Editing a nanobody against a VRR-NUC domain-containing protein

An arginine in a loop stood at the centre of this binding site, ringed by polar and aromatic side chains of the nanobody. It belonged to the target, a VRR-NUC domain-containing protein from Acetobacteraceae. All structures and binding outcomes here were predicted by a computer model, not measured.

Target sequence: MMMRRHRPIQQRESALHTHIWEALQTLLPSDCLAWSVENNNLGPIRGKSHVARGCIAGVPDLHILYRGRLLLIELKIPTGRLTPKQQEFLANARHCGAPTAVCRSLEDVVAFLKEQGVRLKGAL

Starting nanobody: QVQLVESGGGLVQPGGRLRLSCAASGFTFTSFIFQWYRQSPGTERELVAAISRDGRETDYGDSVKGRFTISRDNAKTTVYLEMNSLKPEDTATYYCSAESMTPSYWGRGTQVTVSS

Computed backbone of the complex, before any changes:
């Protein structure tokens, strides 16, 4: 019997990421520039090459530039927690003055953006 | 001040049961997810169980799935780990951890020993 649980965690995070990204295309005002970062599942050889060019483990999935500030959002499934590399990056980013959040739903993302003063489109 | 206090550990025979508790204070309990981790001497800390903020989603380590149940009681601000069918391999210090939109908090741990 195959345990299907091993595969769903990454798929569940990917599905959450896609869902949130699609919603943000509707919700973000024109003074936000957003993008996703793929910072992750490289093998050892490709991982070494990326590190040599300055790619950093633990960089958040979602970046939003808003009025000169970089808002950093790590996405997790509802039961997911930060890895040590993610914790380290977020702590360093906060030390440098970047607002950060760990978001486990679209509601979390919306709340964070509102806290940062972003005027989202629609009646949210 | 944030505090996580584990209790309910002890010595139990193989096949036995224990219920661990993690009493939480100093923060808005319902804003946090919780996990149980365990660590035996000479090993890395491993995830045992996790529960979402509303309690509707849970995840388990493969070695405990079907035997352990995580739950939370928002009125008592307490997280539980019901451990059934205990095996000597379950012997470890068990830690409660909490995480919100900001980085996480850890308890000091409670010892569980399973031996004949």
């Amino acid at each position: 019997m195959m345990m299907r649980r091993h595969r769903p965690i990454q798929q569940r995070e990917s599905a959450l990421h896609t869902h949130i990204w699609e919603a943000l295309q509707t919700l973000l005002p024109s003074d936000c520039l957003a993008w996703s970062v793929e910072n992750n599942n490289l093998g050892p050889i490709r991982g070494k090459s990326h590190v040599a060019r300055g790619c950093i483990a633990g960089v958040p999935d979602l970046h939003i530039l808003y009025r000169g500030r970089l808002l950093l959002i790590e996405l997790k499934i509802p039961t997911g927690r930060l890895t040590p590399k993610q914790q380290e990056f977020l702590a360093n980013a906060r030390h440098c003055g970047a607002p950060t959040a760990v978001c486990r739903s679209l509601e979390d993302v919306v709340a964070f953006l509102k806290e940062q003063g972003v005027r989202l489109k629609g009646a949210l | 001040q944030v505090q996580l206090v584990e209790s309910g550990g002890g010595l139990v025979q193989p096949g036995g049961r224990l219920r661990l508790s993690c009493a939480a204070s100093g923060f808005t309990f319902t804003s946090f997810i919780f996990q149980w981790y365990r660590q035996s001497p000479g090993t890395e800390r491993e995830l045992v169980a996790a529960i979402s903020r509303d309690g509707r989603e849970t995840d388990y380590g493969d070695s405990v799935k079907g035997r352990f149940t995580i739950s939370r009681d928002n009125a008592k601000t307490t997280v539980y780990l019901e451990m059934n069918s205990l095996k000597p391999e379950d012997t470890a210090t068990y830690y409660c951890s909490a995480e919100s939109m900001t980085p996480s908090y850890w308890g000091r741990g409670t010892q569980v020993t399973v031996s004949s």

Numbering runs sequentially along each chain, not by an antibody scheme. The arginine, Arg81, initially met the binder's Gln35, Tyr37, Ser97, Glu99, Ser104 and Trp106. The binder's CDR2 loop covered target Pro78 and Thr79 and formed salt bridges with target Arg12 and Asp108, while CDR3 reached target Val102 and Arg104. Each variant was made by editing the incumbent, the best binder so far, and was compared with it.

1. Leucine in place of Met101, in CDR3, left predicted binding about the same. Methionine had made a backbone hydrogen bond with target Val102 and lain against target Asp108 and Phe112; leucine rested on target Arg94 and Val102 instead. New hydrogen bonds from CDR3 to target Arg94 and Gln87 may have offset the losses, which included binder Glu57's salt bridge. The starting design remained the incumbent.

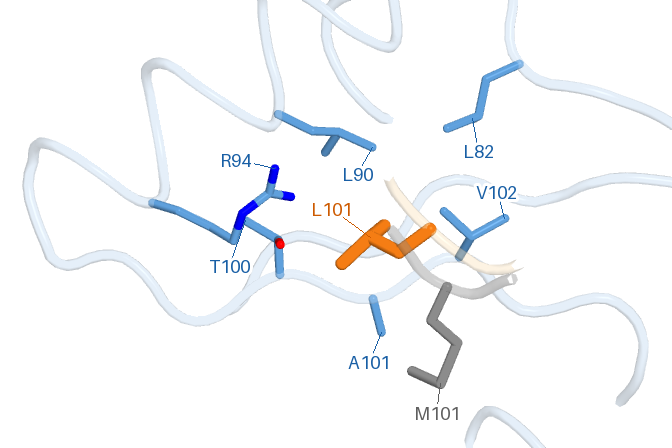
Leucine (orange) in place of Met101 (gray, the old binder laid onto the new pose), with target residues including Arg94 and Val102 in blue. Each close-up shows one of several predicted models, with close polar atoms joined by dashes; only those that persist from model to model count as bonds in the text.

2. With phenylalanine in place of Gln35, in CDR1, the modelled interaction was essentially unchanged. The ring still lay against target Arg81 but could not supply glutamine's hydrogen bond. Binder Asp59 lost its bonds to target Arg12 and Thr79, while binder Met101 gained contact with target Ala101. The edit was not kept.

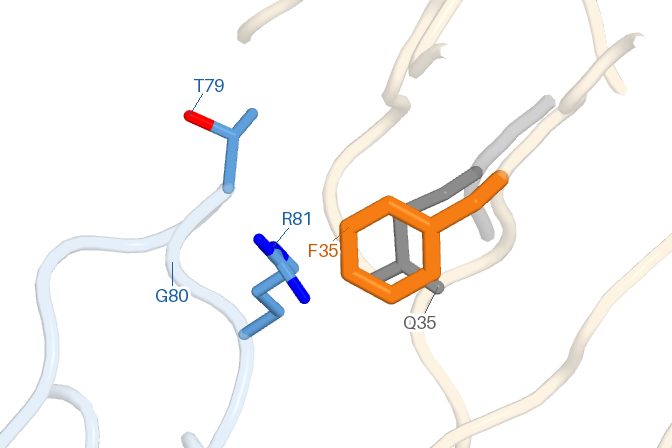
Phenylalanine in place of Gln35, with target Thr79, Gly80 and Arg81.

3. A variant with alanine in place of Ile33, aspartate in place of Glu57 and threonine in place of Met101 was predicted to bind far worse. The model could not place it reliably. Each CDR had a side chain shortened, possibly costing reach toward target Thr79, Arg12 or Phe112, but no single edit could be blamed. All were dropped.

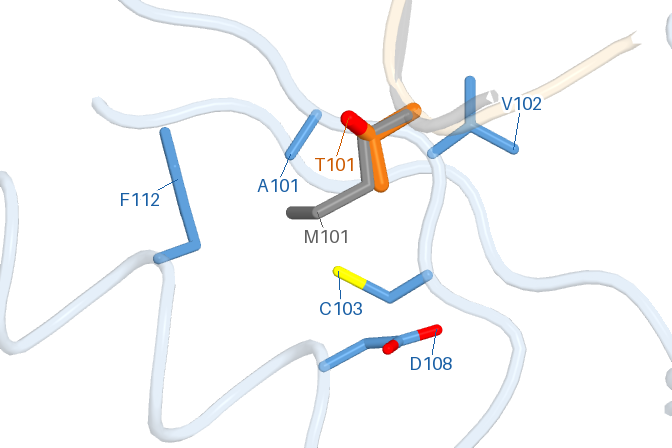
Threonine in place of Met101, with target Val102, Asp108 and Phe112.

4. Tyrosine in place of Thr102, in CDR3, made the modelled interaction stronger. Threonine had no lasting partner, and the larger ring only grazed target Arg94 and Thr100, while binder Asp59 stopped packing against target Thr79. These faint contacts did not explain the gain. This variant became the incumbent.

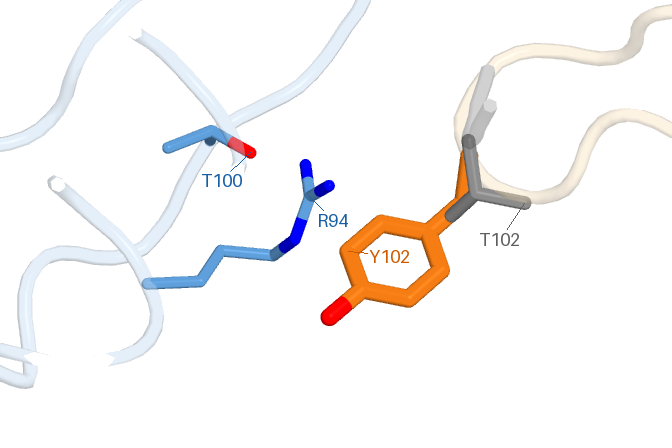
Tyrosine in place of Thr102, with target Arg94 and Thr100.

5. Glycine in place of Ser104, in CDR3, made the nanobody more likely to bind, by the model. Serine by then only brushed target Arg81, and glycine made no persistent contact. Glycine permits backbone angles that other residues resist, so it may have helped the loop settle, though the contacts gave no direct explanation. The edit was carried forward.

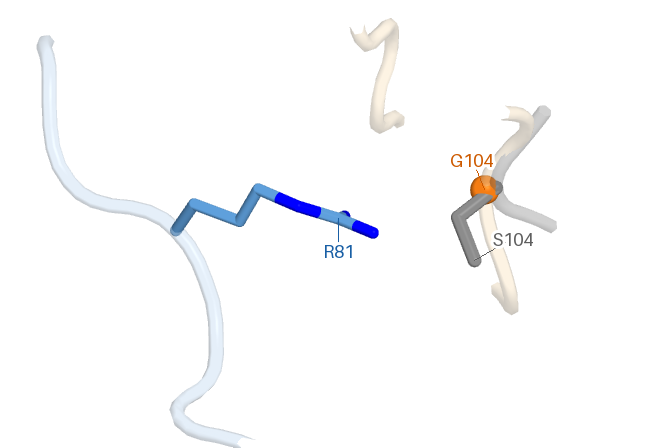
Glycine in place of Ser104, with target Arg81.

6. Isoleucine in place of Ala50, tyrosine in place of Ser52 and leucine in place of Glu57, all in CDR2, greatly weakened the modelled interaction. No dependable complex emerged. The small alanine and serine had fitted against target Thr79 and Pro78, so added bulk may have crowded that loop, and leucine could not replace glutamate's salt bridge to target Arg12. The effects were inseparable, and the incumbent stood.

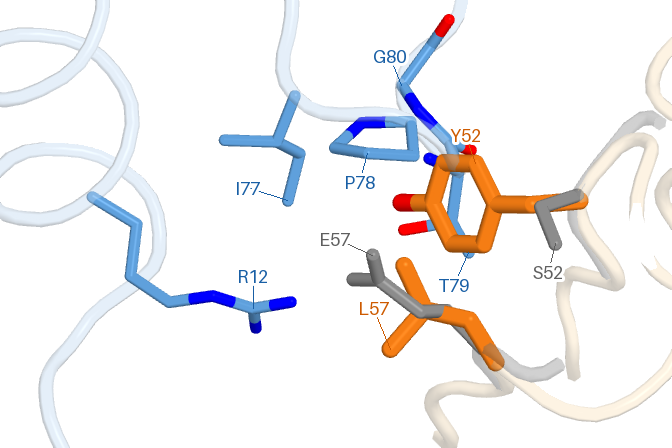
Tyrosine in place of Ser52 and leucine in place of Glu57, laid onto the earlier pose, with target Arg12, Pro78 and Thr79.

7. A variant with alanine in place of Ile33, phenylalanine in place of Gln35 and glycine in place of Ser100 was predicted to bind better. In CDR1, alanine gave up most of isoleucine's packing, while phenylalanine traded a hydrogen bond to the target Thr79 backbone for contact across target Gly80 and Arg81. In CDR3, glycine kept the backbone hydrogen bond to target Arg104. Binder Asp59 again lost its polar bonds. An aromatic face suits arginine's flat, charged end, but phenylalanine alone had been neutral in variant 2, so no one edit earned the credit. All three entered the incumbent.

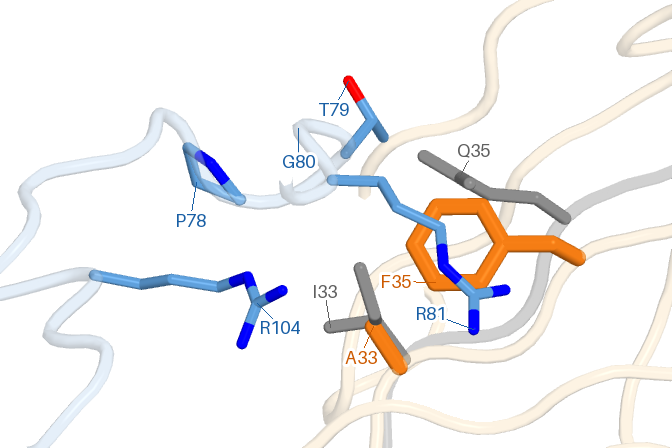
Phenylalanine in place of Gln35 and alanine in place of Ile33, with target Pro78, Gly80, Arg81 and Arg104.

8. Leucine in place of Met101, tried on this newer incumbent, made the modelled interaction much weaker. Leucine kept the backbone bond to target Val102 and the contact with target Asp108, but missed target Phe112. That contact had also vanished in variant 1 without penalty, so the need for a flexible, unbranched methionine apparently depended on its surroundings. Methionine stayed.

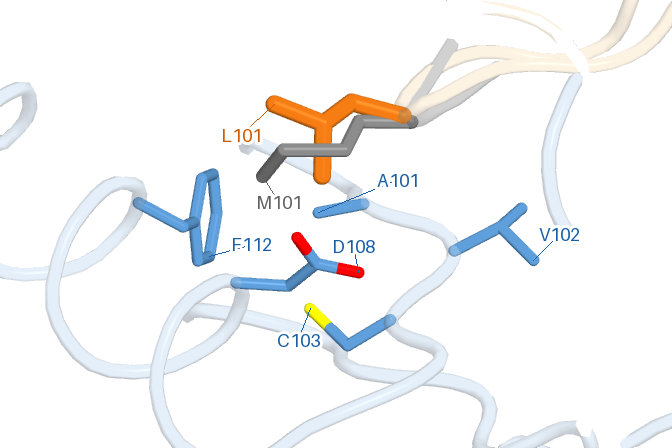
Leucine in place of Met101, with target Val102, Asp108 and Phe112.

9. With threonine in place of Glu99, in CDR3, the nanobody was far less likely to bind, by the model. Glutamate had formed salt bridges with target Arg81 and Arg104 and a hydrogen bond to the target Leu82 backbone. Short, neutral threonine presumably could not hold that network together, and the model found no convincing arrangement. The edit was discarded.

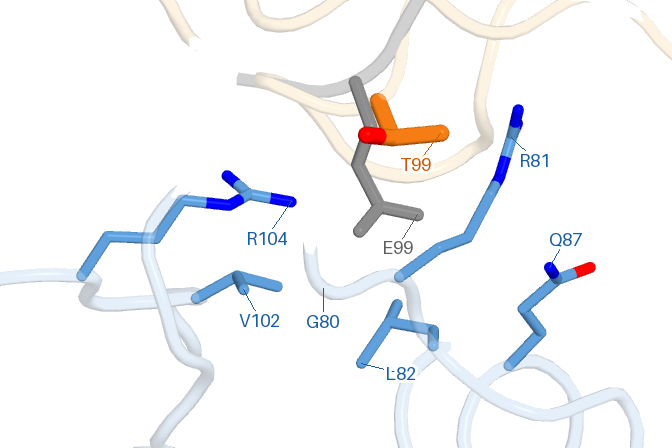
Threonine in place of Glu99, laid onto the earlier pose, with target Arg81, Leu82 and Arg104.

10. Aspartate in place of Ala98, in CDR3, made predicted binding far worse. Alanine had hardly met target Arg81, so lost contact could not explain why the variant's placement became uncertain. Perhaps the larger, charged side chain disturbed the loop next to binder Glu99. Alanine was retained.

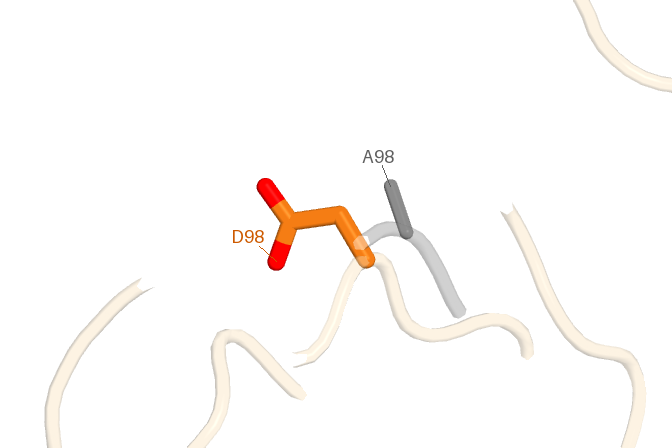
Aspartate in place of Ala98, with no target residue near enough to draw.

11. Phenylalanine in place of Gly100, in CDR3, sharply weakened the modelled interaction. The backbone bond to target Arg104 disappeared, and the ring only skimmed the surface. Next door, binder Met101 lost its backbone bond to target Val102 and its packing on target Asp108, suggesting that the bulk pushed the loop off the target's strand. The incumbent held.

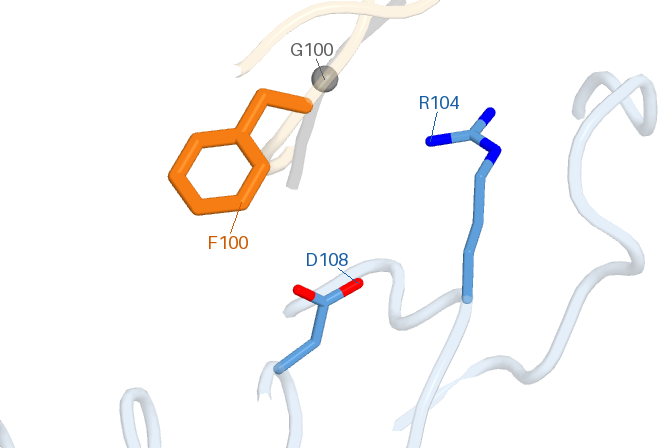
Phenylalanine in place of Gly100, with target Arg104 and Asp108.

12. Given aspartate in place of Phe35, in CDR1, the nanobody was predicted to bind much worse. The ring had covered target Gly80 and Arg81, and its replacement left no trustworthy complex. An acid near arginine might seem attractive, but both glutamine and phenylalanine had served here, suggesting that reach and neutral packing surface mattered more than opposite charge. Phenylalanine stayed.

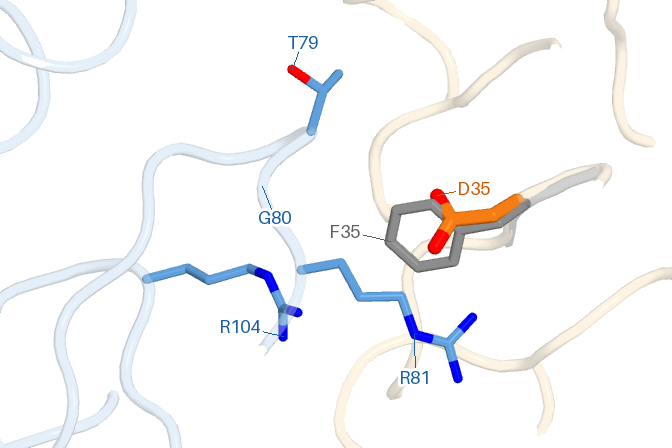
Aspartate in place of Phe35, laid onto the earlier pose, with target Gly80 and Arg81.

13. Asparagine in place of Tyr102, in CDR3, made little difference to predicted binding. Tyrosine had by now acquired a hydrogen bond to target Glu115, whereas asparagine found no regular partner. That bond therefore seemed dispensable, and the gain in variant 4 may not have required a ring. The incumbent kept tyrosine.

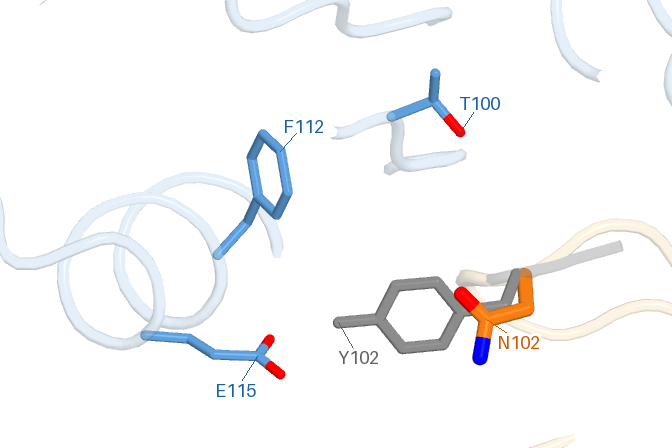
Asparagine in place of Tyr102, with target Thr100, Phe112 and Glu115.

14. Isoleucine in place of Ser52, in CDR2, left the nanobody much less likely to bind, by the model. Serine had nestled against target Pro78, and the variant could not be positioned with confidence. Together with variant 6, this suggested little room for a bulky side chain beside the proline. The edit was dropped.

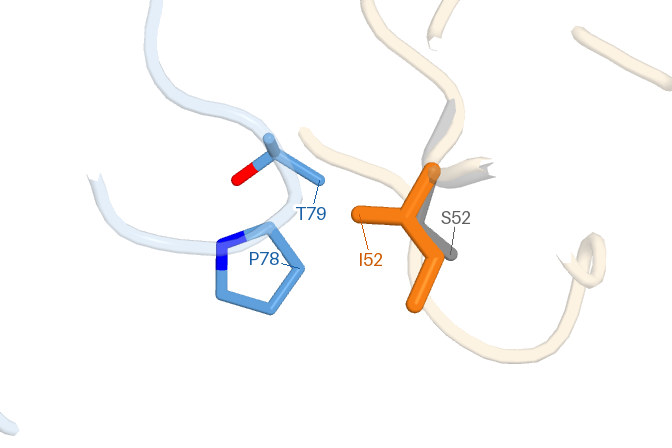
Isoleucine in place of Ser52, laid onto the earlier pose, with target Pro78 and Thr79.

15. With tryptophan in place of Glu57, serine in place of Gly100 and histidine in place of Tyr105, the modelled interaction became far weaker. In CDR2, tryptophan still touched target Pro78 but lost the salt bridge to target Arg12, although binder Asp59 formed one instead. Both CDR3 edits preserved their contacts. The missing glutamate was a plausible cause, but it was never tested alone. None of the edits was kept.

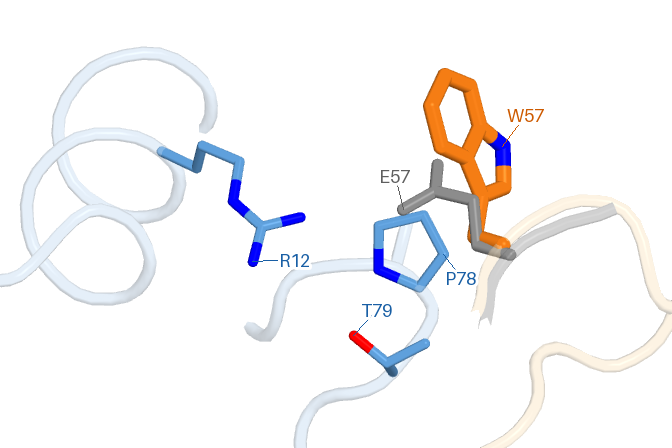
Tryptophan in place of Glu57, with target Arg12, Pro78 and Thr79.

16. Phenylalanine in place of Ile51, in CDR2, was predicted to bind worse. A marginal contact with target Thr79 disappeared, and framework Tyr37 of the binder came away from target Arg81. The effect was probably indirect, perhaps through altered packing within the nanobody. The incumbent was unchanged.

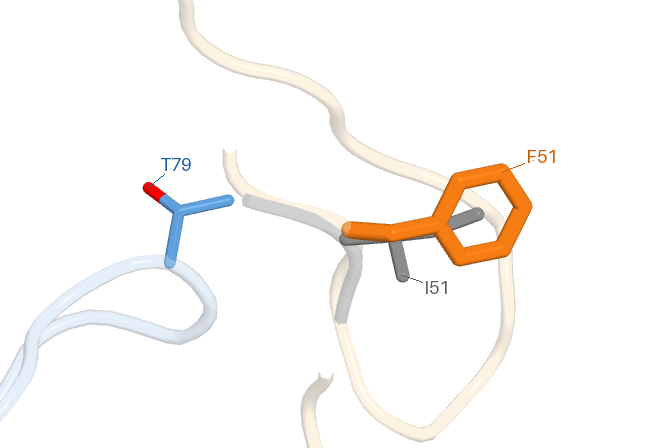
Phenylalanine in place of Ile51, with target Thr79.

17. Methionine in place of Ala98, in CDR3, made binding far less likely, by the model. As in variant 10, a residue that scarcely reached target Arg81 was replaced and no reliable complex resulted. Since an acidic and a hydrophobic replacement both fared badly, size was a likelier problem than charge. Alanine stayed.

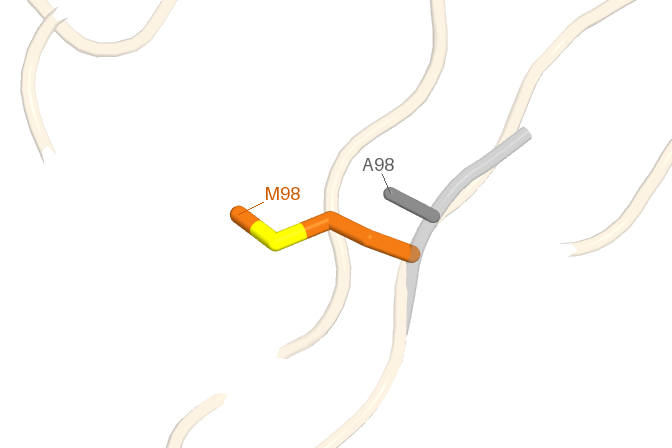
Methionine in place of Ala98, with no target residue near enough to draw.

18. Serine in place of Pro103, in CDR3, strengthened the modelled interaction. Proline's contact with target Arg94 was lost, as was binder Gly100's backbone bond to target Arg104, and serine had no consistent partner. However, binder Tyr102 now lay against target Ala101 and Phe112. Releasing proline's backbone constraint may have let its neighbour settle onto that hydrophobic patch. This variant became the incumbent.

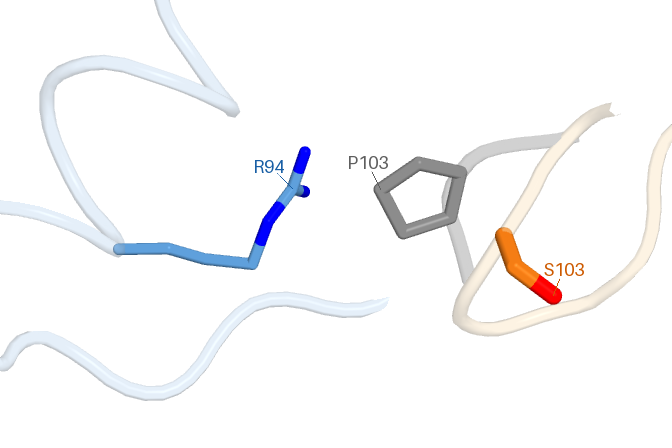
Serine in place of Pro103, with target Arg94.

Variant 18 was the best design overall, with a confidently modelled interface, and was predicted to bind far better than the start. It carried Ala33, Phe35, Gly100, Tyr102, Ser103 and Gly104.

Final nanobody: QVQLVESGGGLVQPGGRLRLSCAASGFTFTSFAFFWYRQSPGTERELVAAISRDGRETDYGDSVKGRFTISRDNAKTTVYLEMNSLKPEDTATYYCSAEGMYSGYWGRGTQVTVSS

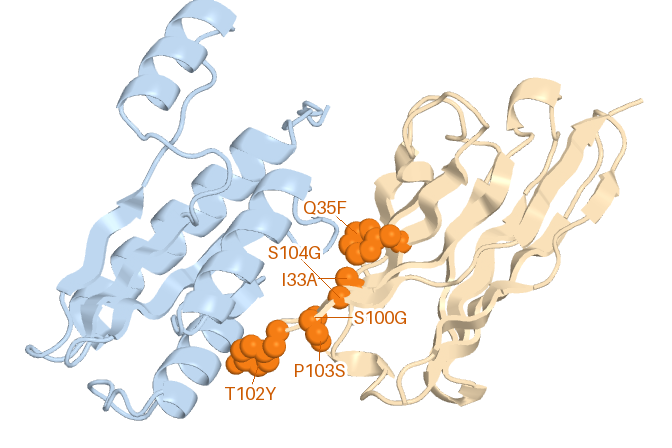
The final complex, with the target pale blue, the binder pale orange and the side chains that differ from the start as orange spheres.

The predictions favored a binder built around target Arg81. A long acidic side chain at binder position 99 bridged it and target Arg104, binder Ser97 added a hydrogen bond, and a sizeable neutral residue at position 35 covered the target loop. In CDR2, the favored design kept small residues at 50 and 52 against target Thr79 and Pro78, with Glu57 opposite target Arg12 and Arg53 opposite target Asp108. Of those CDR2 positions, only 52 was tested alone.

In CDR3, the model preferred methionine at 101 in the later designs, its backbone bonded to target Val102, with small residues at 100, 103 and 104. Binder Tyr102 finished against target Ala101 and Phe112, although asparagine had earlier done about as well. The predictions argued against bulk at binder positions 52, 98 and 100, a ring at 51, aspartate at 35 and loss of the glutamate at 99.